How can an antibody grip a helical surface on which leucines and tyrosines lie among amides and charges? Covering the nonpolar groups is favorable, but stripping water from their polar neighbors costs energy unless they find new partners. This was the problem posed by the helical domain of PIK1, a phosphatidylinositol 4-kinase from Saccharomyces cerevisiae.

Target: MHKASSSKKSFDDTIELKKNEQLLKLINSSEFTLHNCVELLCKHSENIGIHYYLCQKLATFPHSELQFYIPQLVQVLVTMETESMALEDLLLRLRAENPHFALLTFWQLQALLTDLSTDPASYGFQVARRVLN

Starting antibody Fv: VH: QVQLVQSGAEVKKPGSSVKVSCKASGGTLSYYEVNWVRQAPGQGLEWMGGIDVFLDTANYAQKFQGRVTITADKSTSTAYMELSSLRSEDTAVYYCARISIFSNLPVSDSYVWGQGTTVTVSS VL: QSVLTQPPSASGTPGQRVTISCSGSSSNIGRGLVNWYQQLPGTAPKLLIYDNKKRPSGVPDRFSGSKSGTSASLAISGLQSEDEADYYCAAQIYFPAIWVFGGGIKLTVL

Modelled complex:
């Protein structure tokens, strides 16, 4: 009984570690694209470690590519609850470095705040208000 | 269960170096951070530095920059901290800690501390 | 000098609620995750709170953590004599990988 439970738990932990390994290798591959990065960020918002590595990788893409994803990244920030501050910090930095990103971020946040105004206690409303200021 | 087993206590003279090892028994370091924290007698916890073993990237507290080197050997699942130009104020217990920030791992796997290594610096 | 600021001591009587503060900056608490450690004399630190507010199994629910802006708090309700210990806040920043500690606070149970 203890042996079976211990074996299953150990096997499950090994699987989760291998998944993390595979994701980290993918994120650091030479073929990893900005589209892949944003897609994975949506899928793994609950994994703080993967979230941080993805945001670190996002920061390496040129602004000419990132500009097309700023509204989607703001959407992810507001809708995908996480304890990681990595995406918020990145967007604030990009906003400070590039006036075009500041405009894109501002307009998307205003739209989201309007949509969420009926629930100001919600995660998304609080994050959007925090970042807008 | 994963255990971090540190090398034994050391007595050193001022000006020398010490290298403390931290071996993961029953697990790996390959996809974890290993951090080094020391505590002088009667003092608080002090972070010295750490290494992201996957990226093989070390970072050091400003106070120790230039005196500390942190490395890891994935094949032996062992991390090392070397502190040079030792002074009497370096007398402390030195802990290693394996940290994972991946929320899909249990806390007992994600926050593992070694037993500590006492380093005494005296002439 | 500790990177994070904690008061050096606090006290309470059994059954009371005590709140322990931890002050940082935008470069640490503001962008990292806060952990809390309990340390009894002669022992290694024990994790009480991780990822700002989560409790490991085996830690009583009378311990709670929170983070607001550049500050964090540990609350202990229903104070017990065995809670007399040193308490450290720590911030973990992951890019670059940095771990910073508060100076610790000695909690005395009267």
């Amino acid at each position: 009984m203890h042996k079976a439970s211990s074996s299953k738990k150990s096997f499950d932990d090994t699987i989760e570690l291998k998944k993390n390994e595979q994701l980290l290798k993918l994120i650091n591959s030479s073929e990893f694209t900005l589209h892949n990065c944003v897609e994975l960020l949506c899928k793994h918002s609950e994994n703080i470690g993967i979230h941080y590595y993805l945001c670190q990788k996002l920061a390496t893409f040129p602004h000419s590519e990132l500009q097309f994803y700023i509204p989607q990244l703001v959407q992810v920030l507001v809708t995908m609850e996480t304890e990681s501050m990595a995406l918020e910090d990145l967007l604030l930095r990009l906003r400070a470095e590039n006036p075009h990103f500041a405009l894109l971020t501002f307009w998307q946040l205003q739209a989201l705040l309007t949509d969420l105004s009926t629930d100001p206690a919600s995660y998304g409303f609080q994050v959007a208000r925090r970042v807008l200021n | 269960q994963v255990q971090l087993v540190q090398s034994g206590a050391e007595v050193k003279k001022p000006g020398s170096s010490v290298k403390v090892s931290c071996k993961a028994s029953g697990g790996t370091l390959s996809y974890y951070e290993v951090n080094w924290v020391r505590q002088a007698p009667g003092q608080g916890l002090e972070w010295m530095g750490g290494i992201d073993v996957f990226l093989d990237t070390a970072n050091y507290a400003q106070k120790f920059q230039g005196r500390v080197t942190i490395t890891a050997d994935k094949s032996t699942s062992t991390a090392y901290m070397e502190l040079s130009s030792l002074r009497s104020e370096d007398t402390a217990v030195y802990y290693c800690a394996r940290i994972s920030i991946f929320s899909n791992l249990p806390v007992s796997d994600s926050y593992v501390w070694g037993q500590g290594t006492t380093v005494t610096v005296s002439s | 000098q500790s990177v994070l600021t904690q008061p050096p001591s606090a006290s309470g009587t059994p059954g009371q609620r005590v709140t322990i503060s931890c002050s940082g900056s935008s470069s640490n608490i503001g962008r990292g995750l806060v952990n809390w450690y309990q340390q009894l004399p002669g022992t290694a630190p024990k994790l009480l709170i991780y990822d700002n507010k989560k409790r490991p199994s085996g830690v009583p629910d009378r311990f709670s953590g929170s983070k607001s802006g550049t500050s964090a708090s540990l609350a202990i309700s229903g104070l017990q004599s065995e809670d007399e210990a040193d308490y450290y806040c720590a911030a973990q920043i992951y890019f670059p990988a940095i771990w910073v500690f508060g100076g610790g606070i000695k909690l005395t149970v009267l």

All structures and binding effects came from computation, not experiment. Each mutant was built on and compared with the template, the best design so far. Numbering is sequential along each chain, and residues without a heavy-chain or light-chain label are the target's.

## Mutant 1

The first substitution was heavy-chain Leu55 to Arg, in CDR-H2, where leucine rested against Tyr53. It was predicted to be very helpful, and this mutant became the template. In a shifted pose, arginine lay against Asn28 and Tyr53 and hydrogen-bonded to Tyr53 and Gln56. Its long stem and polar tip probably suited this mixed surface.

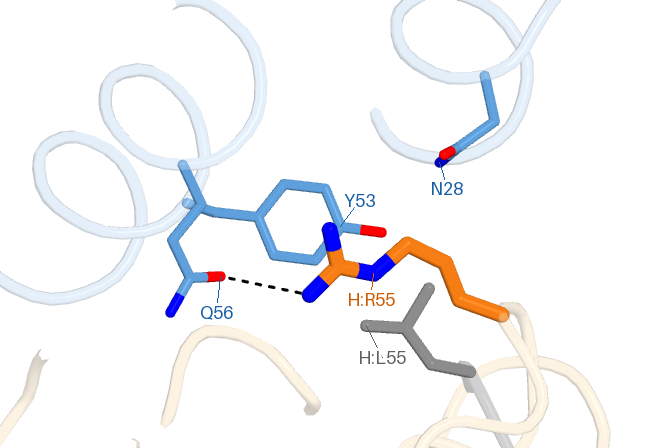
Heavy-chain Leu55 (gray) to Arg (orange), with target Asn28, Tyr53 and Gln56 (blue). Here and below, any dashes link polar atoms that lie close in one sampled model; only those that persist from model to model count as bonds in the text.

## Mutant 2

Heavy-chain Tyr31 to His and Asp109 to Gln accompanied light-chain Ser57 to Tyr and Tyr94 to Leu. The heavy-chain tyrosine, in CDR-H1, had touched Glu21, Leu24 and Lys25, and the light-chain one Tyr52. The combination was predicted to be harmful. Leucine still reached Tyr52, but the smaller histidine missed Lys25, one possible cause.

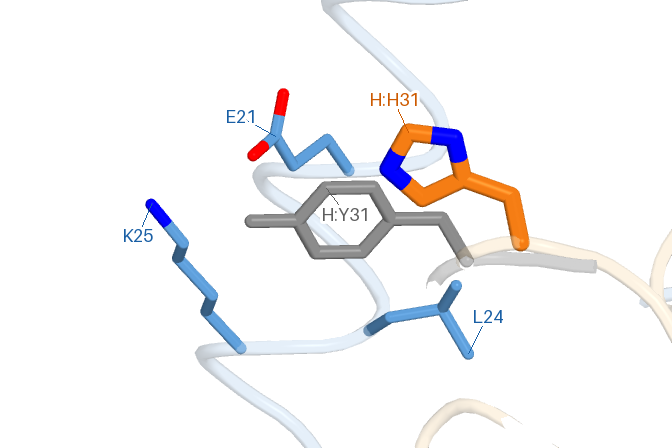
Heavy-chain Tyr31 to His, with target Glu21, Leu24 and Lys25.

## Mutant 3

Heavy-chain Phe54 to Glu, Ser108 to Asp and Ser110 to Gly came together. Only the phenylalanine, in CDR-H2, had steady partners: Leu24, Lys25 and Asn28. The predicted effect was harmful. Glutamate retained only Asn28, suggesting lost nonpolar packing, although the other substitutions may have contributed.

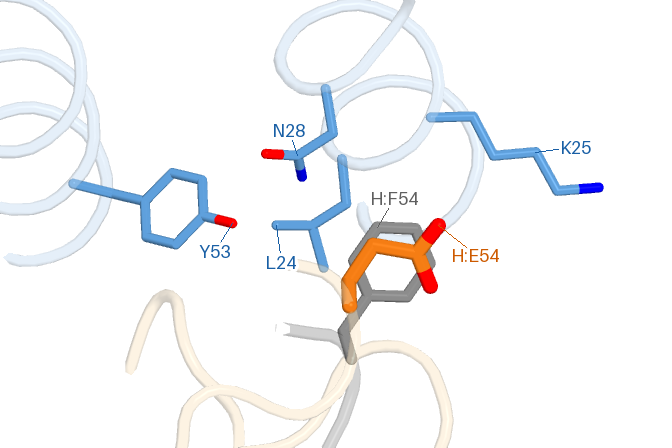
Heavy-chain Phe54 to Glu, with target Leu24, Lys25 and Asn28.

## Mutant 4

Heavy-chain Ile101 to Pro altered a CDR-H3 residue lying against Leu24 and Tyr53. This was predicted to be harmless but no advance, so the template stayed. Proline kept both contacts, apparently supplying enough nonpolar surface.

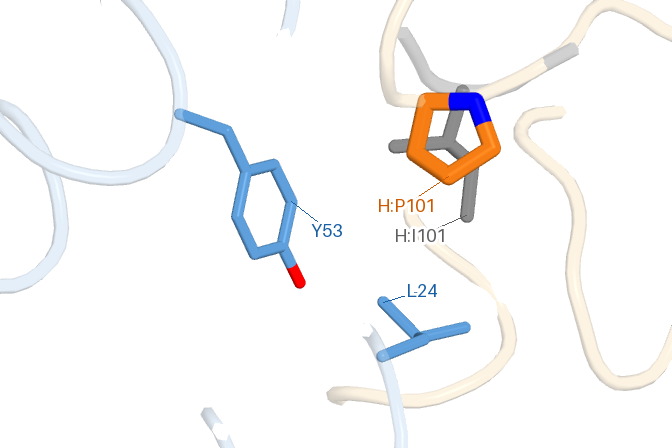
Heavy-chain Ile101 to Pro, with target Leu24 and Tyr53.

## Mutant 5

Heavy-chain Phe102 to Gln, Leu105 to His and Ser108 to Tyr joined light-chain Tyr94 to Trp. In CDR-H3, phenylalanine had nestled among Asn20, Leu23, Leu24, Gly49, Ile50 and Tyr53, and leucine against Glu16, Leu17 and Asn20. Together the substitutions were predicted to be harmful. The pose moved and every new residue formed hydrogen bonds, but these perhaps could not repay removing a ring from a hydrophobic pocket.

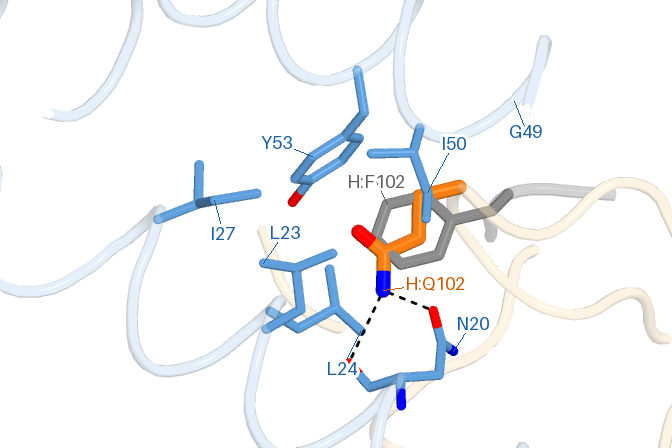
Heavy-chain Phe102 to Gln, with target Asn20, Leu23, Leu24, Ile50 and Tyr53.

## Mutant 6

Heavy-chain Arg55 to Leu came with heavy-chain Thr57 to Lys, Pro106 to Ser and Tyr111 to Asp. Only arginine had steadily engaged the target, at Asn28, Tyr53 and Gln56. A slightly harmful effect was predicted. Leucine could not replace arginine's hydrogen bonds, though a new one from serine to Glu16 may have softened the loss.

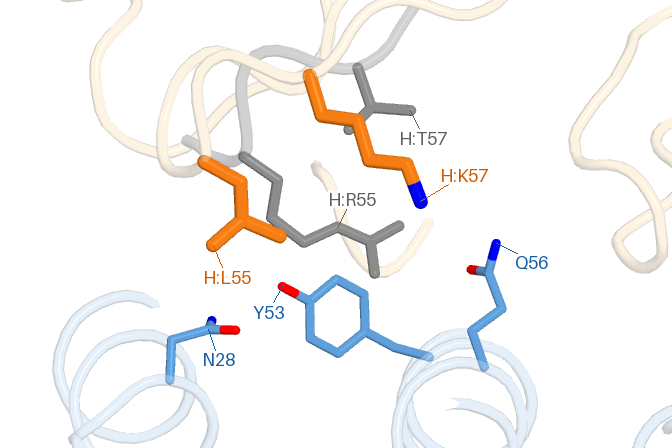
Heavy-chain Arg55 to Leu and Thr57 to Lys, with target Asn28, Tyr53 and Gln56.

## Mutant 7

Heavy-chain Ile101 to Val shortened the side chain touching Leu24 and Tyr53. Predicted to be harmless, it offered no gain and was not kept. Valine reached both partners, so the extra carbon seemed dispensable.

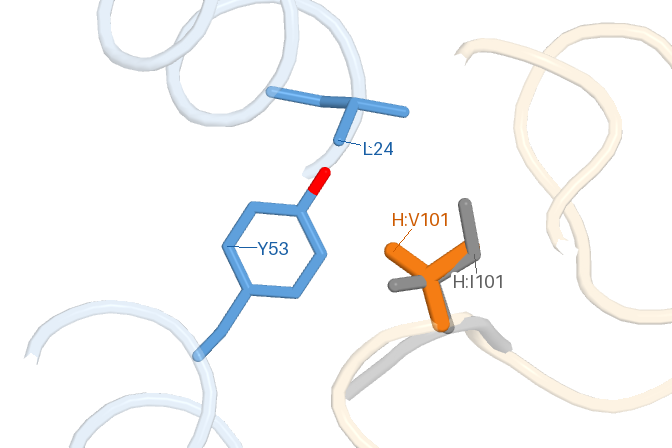
Heavy-chain Ile101 to Val, with target Leu24 and Tyr53.

## Mutant 8

Heavy-chain Phe54 to Gln replaced the ring over Leu24, Lys25 and Asn28. The prediction was neutral, leaving the template unchanged. Glutamine held on to Leu24 and Asn28, suggesting that aromaticity was optional here.

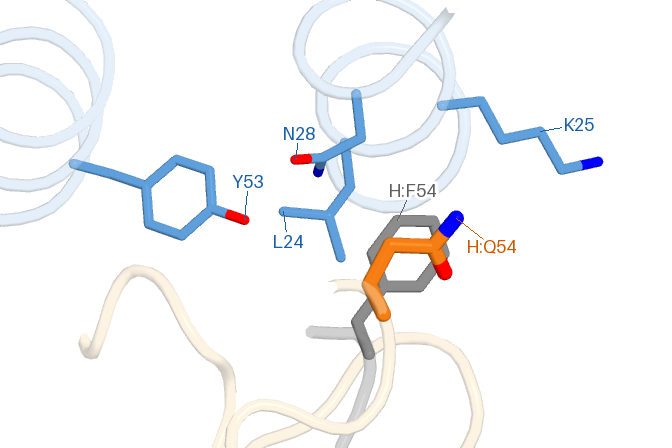
Heavy-chain Phe54 to Gln, with target Leu24, Lys25 and Asn28.

## Mutant 9

Heavy-chain Tyr31 to Leu and Ile101 to Phe were combined with light-chain Ser57 to Val. Both heavy-chain residues had helped cover Leu24, while the serine grazed Asp13. This set was predicted to be harmful. The pose changed, leaving leucine without a steady partner and phenylalanine just brushing Gly49. Losing the tyrosine or crowding CDR-H3 could have been responsible.

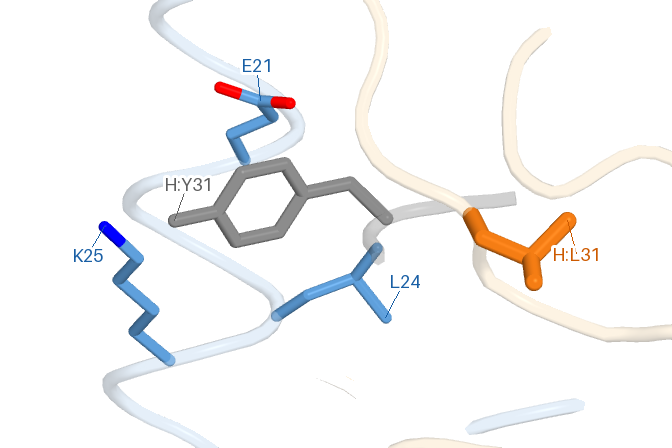
Heavy-chain Tyr31 to Leu, with target Glu21, Leu24 and Lys25.

## Mutant 10

Light-chain Lys53 to Asn changed a CDR-L2 residue with no lasting target contact. It was predicted to be harmless, without earning a place in the template. Asparagine also lacked a partner, which probably explained the indifference.

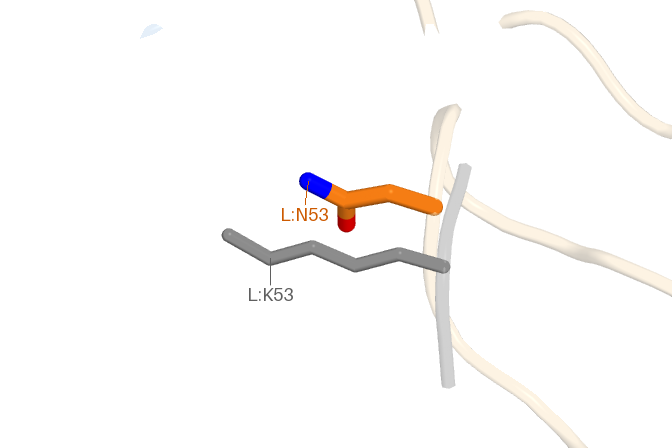
Light-chain Lys53 to Asn, with no target residue close enough to draw.

## Mutant 11

Heavy-chain Asp109 to Ser removed a CDR-H3 charge that had no steady target partner. The predicted effect was negligible, and the template stood. Serine only skimmed Leu17, consistent with a peripheral position.

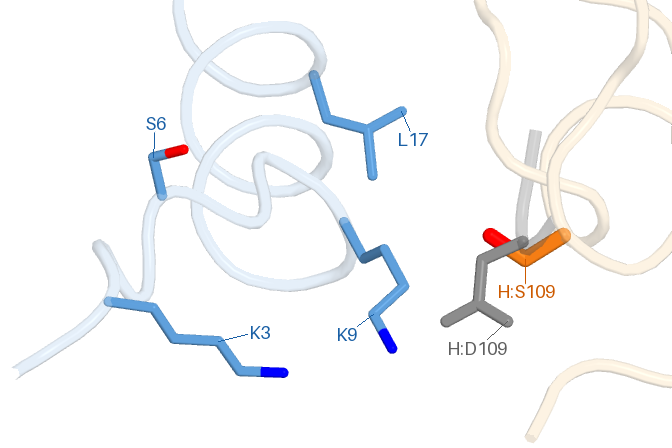
Heavy-chain Asp109 to Ser, with target Lys3, Ser6, Lys9 and Leu17.

## Mutant 12

Heavy-chain Tyr31 to Phe took the hydroxyl off the ring touching Glu21, Leu24 and Lys25. This was predicted to be harmful. All three contacts survived, so they did not explain the result. The tyrosine hydrogen-bonded to Glu21 or Lys25 in several other models, hinting that its hydroxyl mattered.

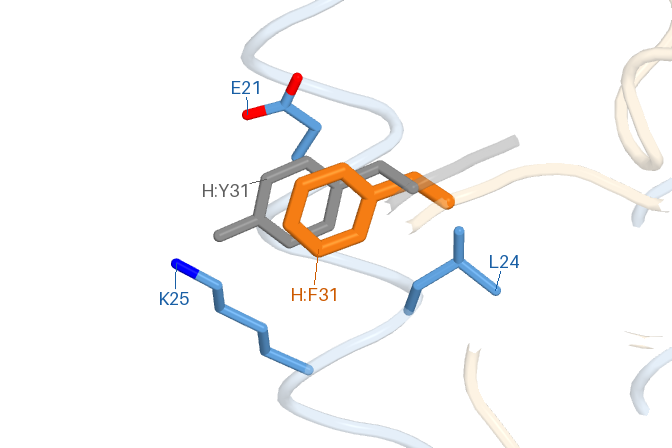
Heavy-chain Tyr31 to Phe, with target Glu21, Leu24 and Lys25.

## Mutant 13

Heavy-chain Ile101 to Pro and Leu105 to Thr accompanied light-chain Ala97 to Pro. Isoleucine had touched Leu24 and Tyr53, leucine had met Glu16, Leu17 and Asn20, and alanine had grazed Gln56. Predicted to be slightly helpful, all three substitutions entered the template. The prolines preserved the old contacts, whereas threonine made no steady ones. Contacts thus offered little explanation, though proline may have stiffened the loops.

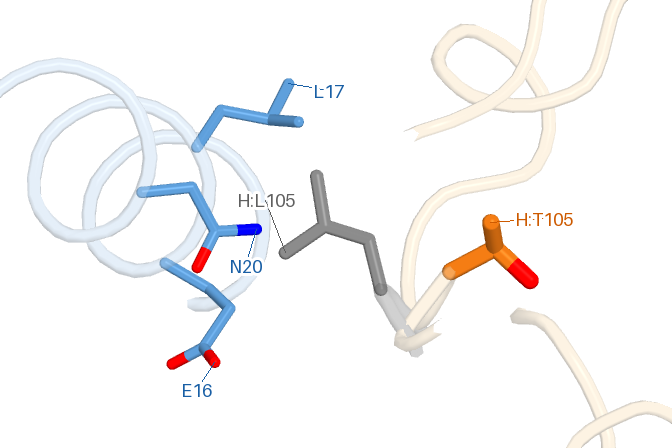
Heavy-chain Leu105 to Thr, with target Glu16, Leu17 and Asn20.

## Mutant 14

Heavy-chain Phe54 to Glu was now made alone, replacing the ring on Leu24, Lys25 and Asn28. It was predicted to be harmful. Again only the Asn28 contact remained. Since the similarly sized glutamine had been tolerated, the likely problem was negative charge beside nonpolar Leu24.

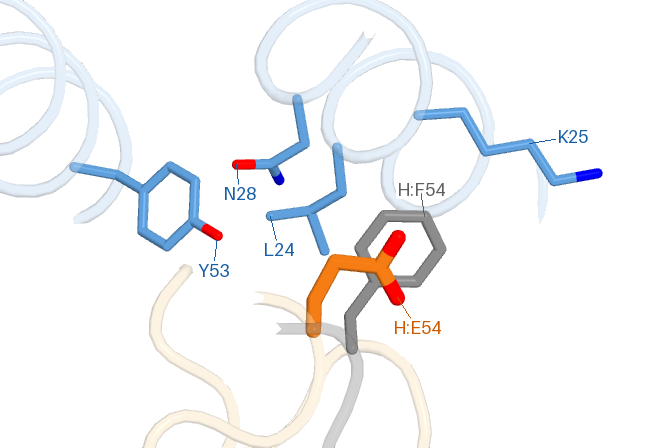
Heavy-chain Phe54 to Glu, with target Leu24, Lys25, Asn28 and Tyr53.

## Mutant 15

Heavy-chain Ser30 to Arg, Ile99 to Gln and Ser108 to Asp joined light-chain Ile93 to Leu. None of the old residues had steadily touched the target. The group was predicted to be slightly helpful and was carried forward. The replacements made no steady contact either, but heavy-chain Ser103 and Thr105 gained hydrogen bonds to the Gly49 backbone and Asn20, respectively. The benefit was perhaps indirect, through loop shape.

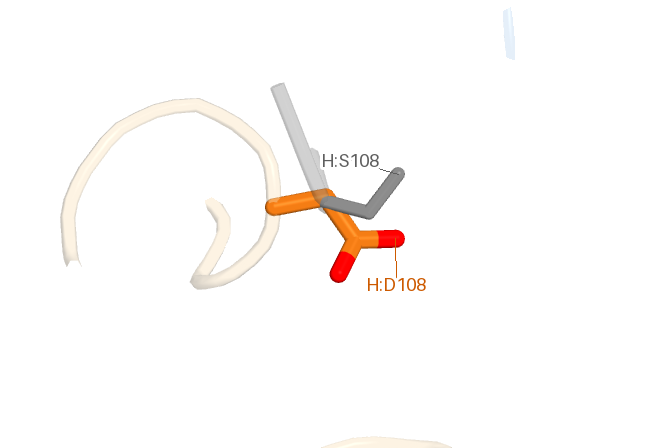
Heavy-chain Ser108 to Asp, with no target residue close enough to draw.

## Mutant 16

Heavy-chain Tyr31 to His and Phe102 to Ile came with light-chain Arg31 to Ile. Both rings had contacted Leu24 and its neighbors, while the arginine, in CDR-L1, formed a salt bridge with Asp89. The result was predicted to be very harmful. Histidine missed Leu24 and the salt bridge vanished, although heavy-chain Ile102 kept the pocket contacts. Several losses may have added up.

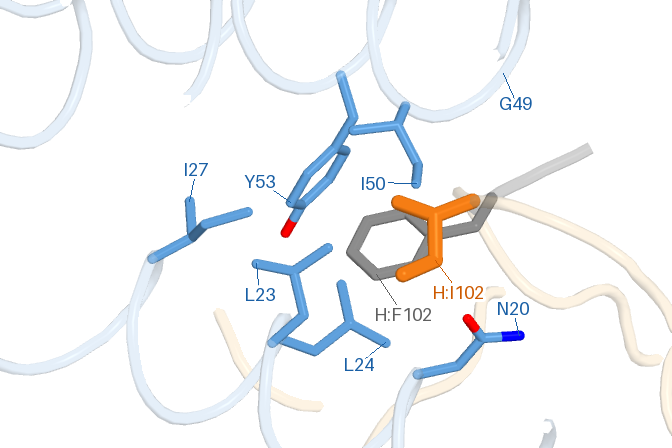
Heavy-chain Phe102 to Ile, with target Asn20, Leu23, Leu24, Ile50 and Tyr53.

## What the predictions favored

The best design was mutant 15, which inherited the substitutions of mutants 1 and 13 and was predicted to bind far better than the start.

Final sequence: VH: QVQLVQSGAEVKKPGSSVKVSCKASGGTLRYYEVNWVRQAPGQGLEWMGGIDVFRDTANYAQKFQGRVTITADKSTSTAYMELSSLRSEDTAVYYCARQSPFSNTPVDDSYVWGQGTTVTVSS VL: QSVLTQPPSASGTPGQRVTISCSGSSSNIGRGLVNWYQQLPGTAPKLLIYDNKKRPSGVPDRFSGSKSGTSASLAISGLQSEDEADYYCAAQLYFPPIWVFGGGIKLTVL

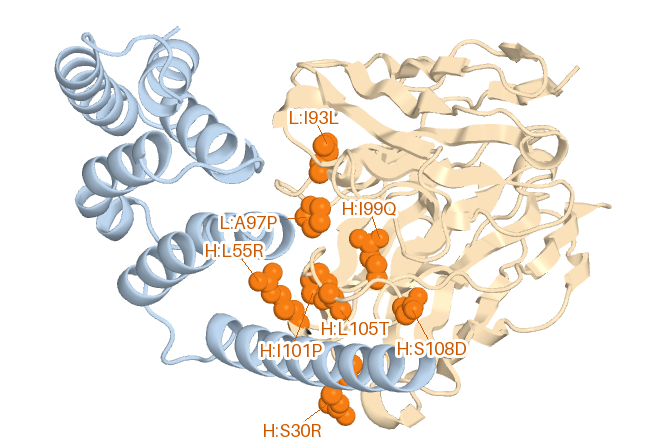
The final complex, with the target pale blue, the antibody pale orange and substituted side chains as orange spheres.

The predictions favored nonpolar cover over Leu24 and Tyr53, edged with polar partners. The clearest preferences were heavy-chain Arg55, offering both packing and hydrogen bonds, and heavy-chain Tyr31, with its hydroxyl intact. Heavy-chain position 54 accepted uncharged Phe or Gln, and heavy-chain position 101 accepted aliphatic Ile, Val or Pro.

Combined substitutions argued less firmly for keeping heavy-chain Phe102 in its hydrophobic pocket and light-chain Arg31 opposite Asp89. Light-chain Tyr94 and Phe95 extended the modelled interface around Gln56, though neither was tested alone. The predictions disfavored glutamate at heavy-chain position 54, removal of heavy-chain Tyr31 and, more tentatively, trading buried nonpolar packing for extra hydrogen bonds.